The target is a TlpA family protein disulfide reductase from Myxococcota, a member of the thioredoxin-like enzymes. The sequence used may cover just one domain.

Target sequence: MAVRPPSPKRCALTLFVSLLVPTLSGCGGGSFGAQPGPGGASGKPAPALAGKTVDGEPFELTALRGQVVLVNVWATWCAPCREELPELRALHEAHAARGFTVVGVSVDRPAALRQVVQMADSFGLTYPIVFDPESRVANAWNVHGYPTSFLVDRDGNLRWRRDGLVRPNDAELTALLELALAAAAPP

Starting design, a 93-residue minibinder: QRRRDGDVEVDILDVEPVEEDGRRLRRVKIRIRYRGRVYDLEGFMSPEDYERFRRMSAEEQVEFWKKNAPYRPLPNTTEDDMERFNRDWYRDR

The site was mostly loops, including the target's Thr76 to Cys78, Val107 to Arg109 and His144 to Pro147. A helix supplied Ala79, Pro80 and Arg82, and a strand supplied Arg161 and Asp163. Nothing was tested in the laboratory, so all structures and effects on binding here are predictions.

Each step made one edit to the binder and was compared with the working design, the best one so far.

## Step 1: Tyr71 to Phe

Changing Tyr71 to Phe gave a poorer predicted binder. The tyrosine, on the fourth strand, had rested against the target's Pro80 and formed a backbone-to-backbone hydrogen bond with its Tyr146. Phenylalanine lacks only the hydroxyl, which may therefore matter, but the variant could not be placed reliably enough to show why.

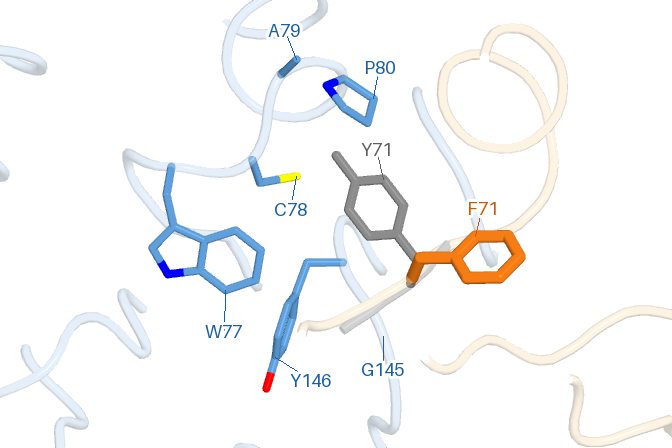
Tyr71 to Phe near the target's Pro80 and Tyr146, with the old side chain gray, the new one orange and target residues blue. These views use one predicted model apiece and draw its polar contacts as dashes; the text follows the consensus of the predictions, so the two can differ.

## Step 2: Glu42 to Tyr

Predicted affinity fell sharply when Glu42 became Tyr. This third-strand glutamate had only grazed the target's His144, and the variant's position was uncertain. So faint a contact does not explain the loss.

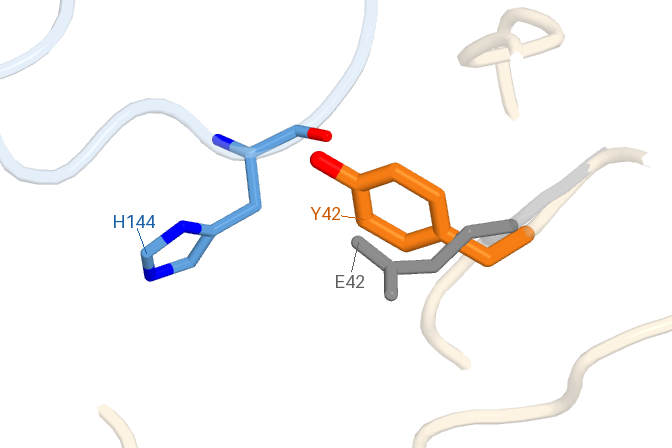
Glu42 to Tyr, overlaid on the earlier pose beside the target's His144.

## Step 3: Lys67 to Trp

With Lys67 changed to Trp, predicted affinity was lower. The lysine, on the second helix, had lain against the target's Arg167, bringing two positive charges together. Tryptophan removed that pairing but yielded no dependable binding arrangement, perhaps because this spot favors a flexible, charged side chain.

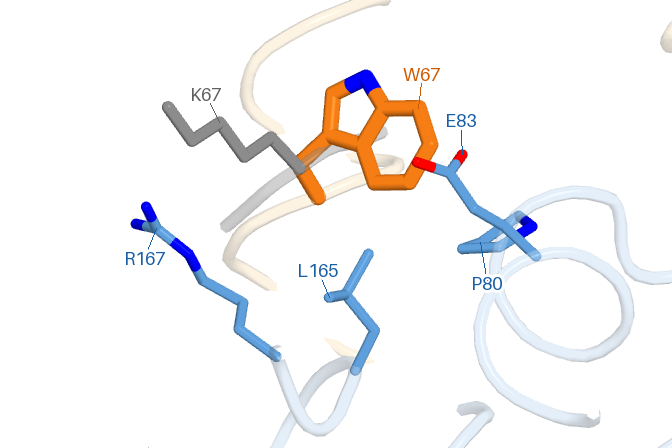
Lys67 to Trp near the target's Glu83, Leu165 and Arg167.

## Step 4: Arg72 to Tyr

The edit of Arg72 to Tyr made a much poorer predicted binder. From the fourth strand, arginine had hydrogen-bonded to the backbone of the target's His144 and pressed against both His144 and Tyr146. The variant had no trustworthy placement. A rigid ring probably could not reproduce arginine's reach and hydrogen bonding.

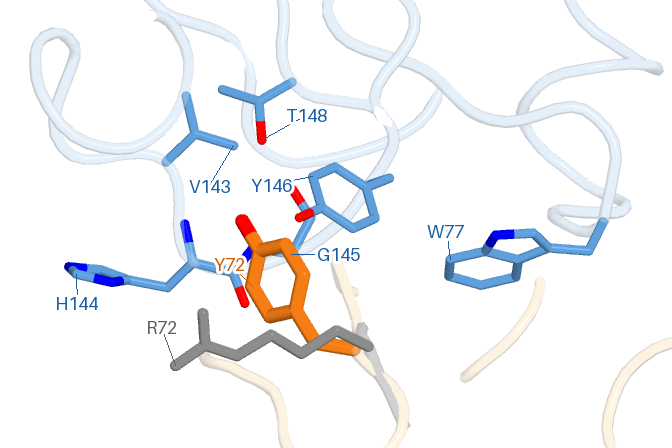
Arg72 to Tyr, overlaid on the earlier pose near the target's His144 and Tyr146.

## Step 5: Tyr71 to Leu

Changing Tyr71 to Leu lowered predicted affinity greatly and left the binder's position unresolved. Leucine fared worse than phenylalanine had, suggesting that a flat aromatic ring suited the target's Pro80 better than a branched hydrophobic group.

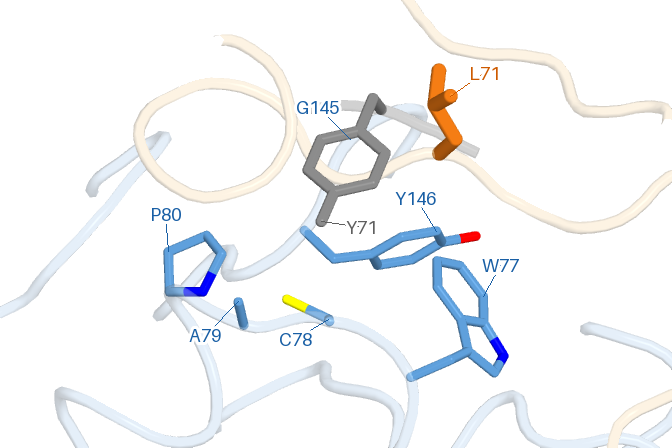
Tyr71 to Leu near the target's Trp77, Pro80 and Tyr146.

## Step 6: Asn86 to Gln

Predicted affinity dropped steeply on changing Asn86 to Gln. The asparagine, on the third helix, had hydrogen-bonded to the backbone of the target's Trp77 and touched its Ala79. Glutamine carries the same amide one carbon farther out and may have overshot, though the modelled complex was too uncertain to tell.

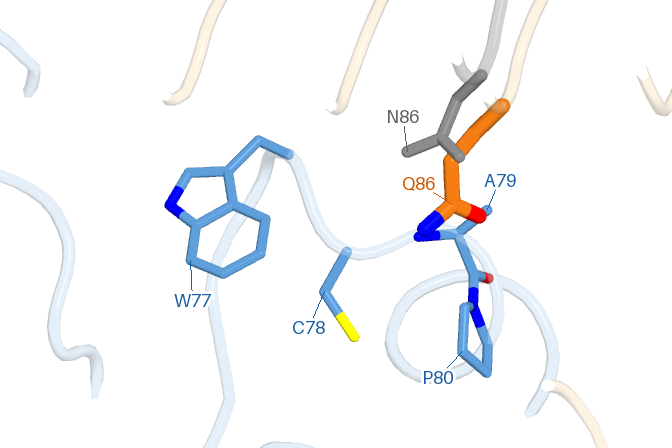
Asn86 to Gln beside the target's Trp77 and Ala79.

## Step 7: Arg72 to Gln

With Arg72 changed to Gln, predicted affinity was far lower, and no reliable complex emerged. Glutamine can donate hydrogen bonds, but it is shorter and neutral. Polarity alone apparently could not replace arginine along the target's His144 loop.

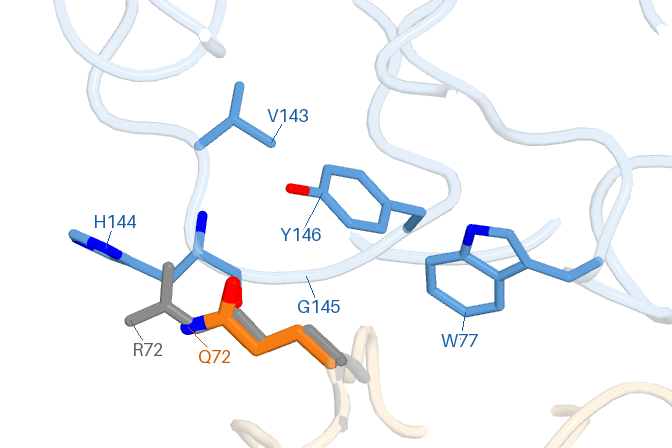
Arg72 to Gln, overlaid on the earlier pose near the target's His144 and Tyr146.

## Step 8: Glu83 to Ile

Changing the binder's Glu83 to Ile produced a far poorer predicted binder. This third-helix glutamate had only brushed the target's Thr76 and Trp77, and the variant could not be positioned with confidence. Those contacts explain little, although losing a negative charge near the target's Arg82 may have contributed.

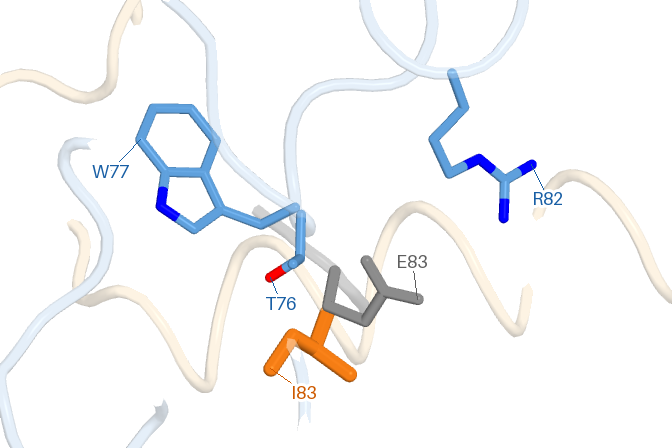
The binder's Glu83 to Ile near the target's Thr76, Trp77 and Arg82.

## Step 9: Lys67 to Arg

Predicted affinity rose when Lys67 became Arg. Like lysine, arginine sat near the positive charge of the target's Arg167, but it also formed a salt bridge with the target's Glu83. Its longer reach and broad charged tip probably allowed that pairing. The edit was carried into the working design.

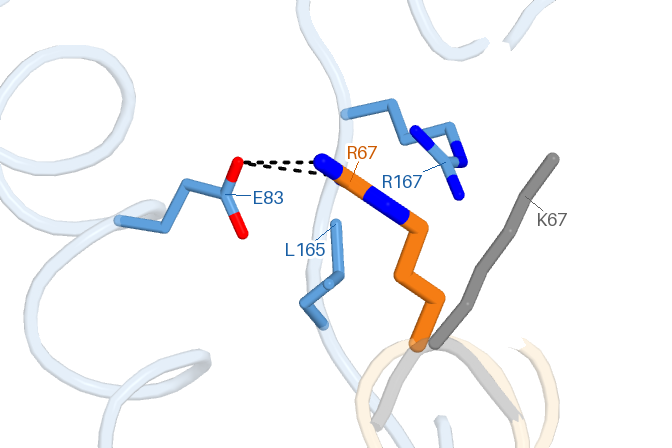
Lys67 to Arg near the target's Glu83 and Arg167, with the old binder overlaid on the new pose.

## Step 10: Asn86 to Gln

On the updated working design, changing Asn86 to Gln gave lower predicted affinity. Glutamine still touched the target's Ala79 but lost the hydrogen bond to the Trp77 backbone, supporting the idea that the amide needed the shorter side chain.

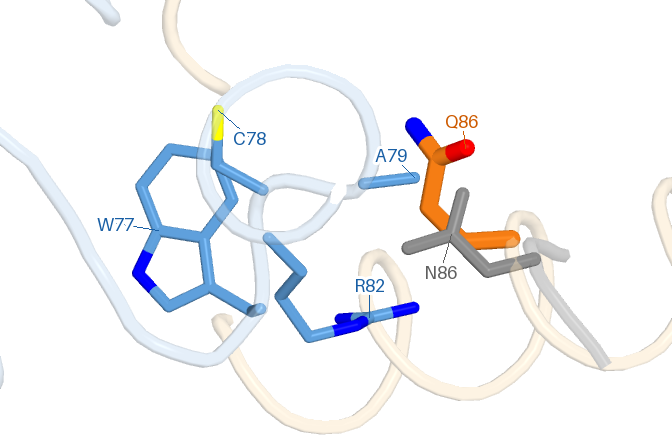
Asn86 to Gln near the target's Trp77, Ala79 and Arg82.

## Step 11: Tyr71 to Asp

The edit of Tyr71 to Asp sent predicted affinity far down. In the working design, tyrosine lay against the target's Trp77 as well as Pro80. The variant's placement was unreliable, but a small, charged group would be expected to cover these nonpolar surfaces badly.

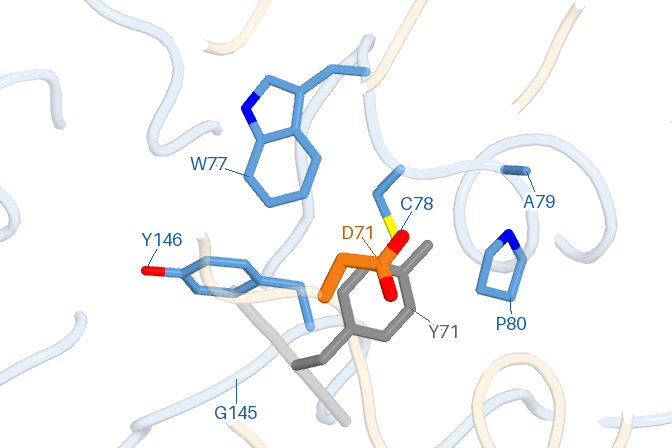
Tyr71 to Asp, overlaid on the earlier pose near the target's Trp77 and Pro80.

## Step 12: Arg72 to Gln

Changing Arg72 to Gln again made a much poorer predicted binder, with no well-defined position. Arginine had by now been hydrogen-bonding to the backbones of both Val143 and His144 in the target. Its tip has several donors, which glutamine probably could not match.

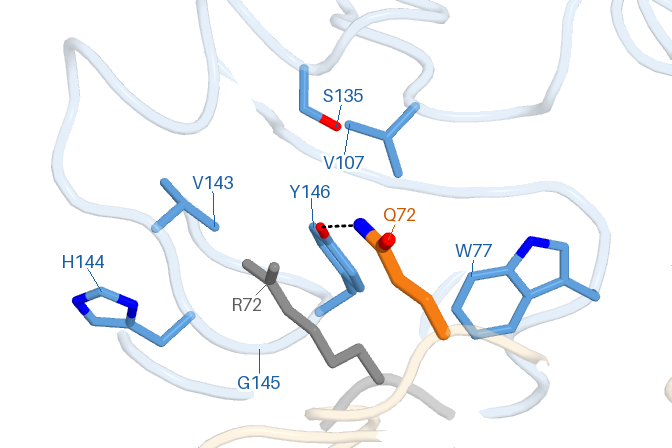
Arg72 to Gln near the target's Val143, His144 and Tyr146.

## Step 13: Arg67 to Ile

Predicted affinity was much lower with Arg67 changed to Ile, and the arrangement of the complex was doubtful. Isoleucine cannot form a salt bridge with the target's Glu83. As with tryptophan, removing the charge near the target's Arg167 apparently did not make up for losing a long, basic side chain.

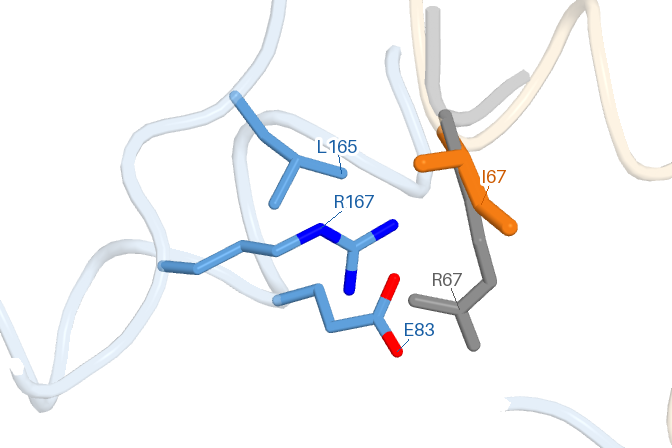
Arg67 to Ile, overlaid on the earlier pose near the target's Glu83 and Arg167.

## Step 14: Glu79 to Asp

Shortening Glu79 to Asp caused a large fall in predicted affinity. From the third helix, glutamate had made a salt bridge with the target's Arg109 and a hydrogen bond to that residue's backbone. Aspartate lost both, though it still touched Trp77 and Arg109 and gained a hydrogen bond to Trp77.

Two like-charge pairings also disappeared: position 79 with the target's Asp108, and the binder's Arg67 with the target's Arg167. Reaching Arg109 seemed to matter more than that relief.

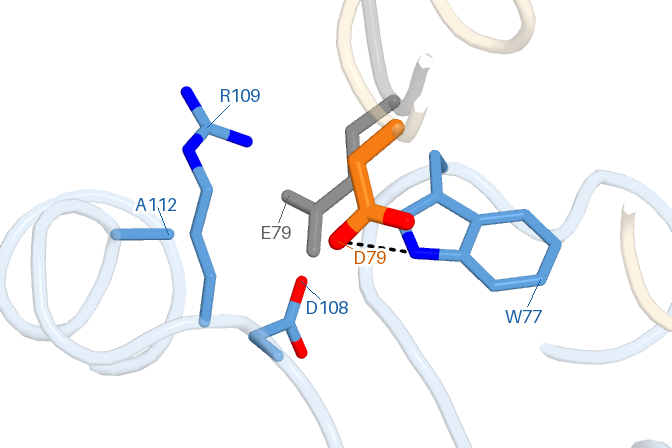
Glu79 to Asp near the target's Trp77, Asp108 and Arg109.

## Step 15: Lys66 to Phe

Changing Lys66 to Phe gave a much better predicted binder. Both side chains, on the second helix, lay against the target's Pro80, but an aromatic face probably complemented the proline ring better than a flexible, charged chain. The binder's Tyr71 also gained contact with the target's Cys78, hinting at a snugger fit. This edit joined Arg67 in the working design.

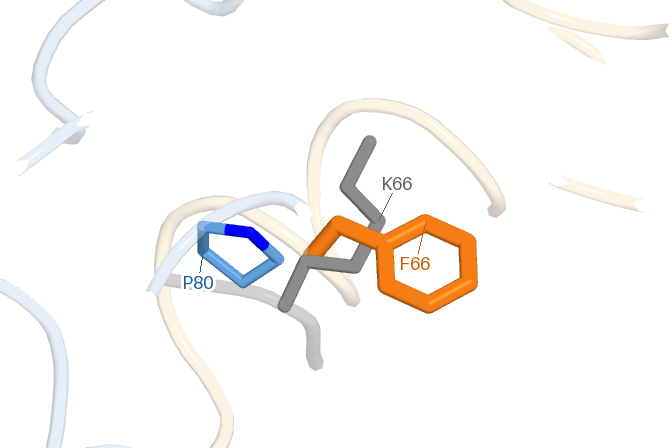
Lys66 to Phe beside the target's Pro80.

## Step 16: Asn86 to Gln

With Phe66 in place, changing Asn86 to Gln lowered predicted affinity. Glutamine touched the target's Ala79 and hydrogen-bonded to its backbone, giving up the bond to the Trp77 backbone. The binder's Glu83 lost its own bond to that backbone too, so the longer side chain appeared to cost more than it added.

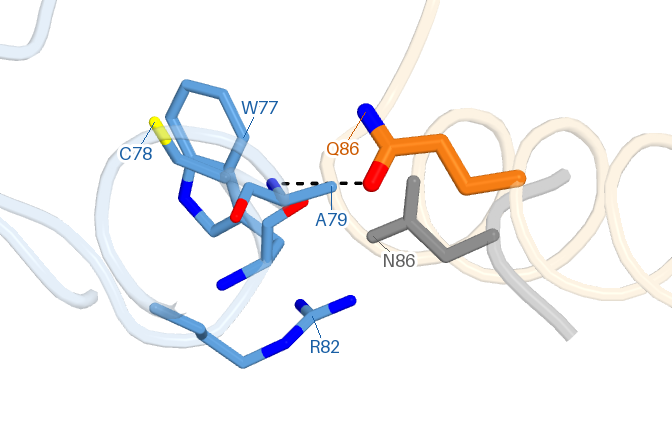
Asn86 to Gln near the target's Trp77, Cys78 and Ala79.

## The final design

The best design carried two edits, Lys67 to Arg and Lys66 to Phe. Its predicted affinity was far higher than the starting design's, and its interface was modelled with confidence.

Final sequence: QRRRDGDVEVDILDVEPVEEDGRRLRRVKIRIRYRGRVYDLEGFMSPEDYERFRRMSAEEQVEFWFRNAPYRPLPNTTEDDMERFNRDWYRDR

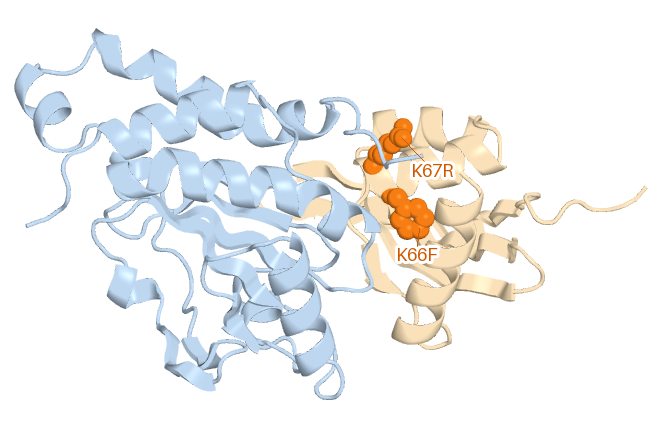
The whole final complex, with the target pale blue, the binder pale orange and side chains that differ from the start as orange spheres.

## What the target wants

The predictions favored aromatic rings against the target's Pro80: phenylalanine at binder position 66 and tyrosine at 71, which also covered Trp77 and Cys78. Along the target's His144 loop, they favored arginine at 72 for its reach and backbone hydrogen bonding. Arginine was also preferred at 67, although its salt bridge was absent from the final model, leaving the reason tentative.

On the third helix, length and polarity appeared decisive. The predictions favored Glu79 reaching the target's Arg109, Asn86 bonding to the Trp77 backbone, and the binder's Glu83, which in the final model bonded to that backbone and paired with the target's Arg82.

They argued against non-aromatic residues at 71, uncharged replacements at 67 or 72, shortening Glu79 and lengthening Asn86. They also discouraged tyrosine at 42 and isoleucine at 83, where the original glutamates had seemed to make little contact.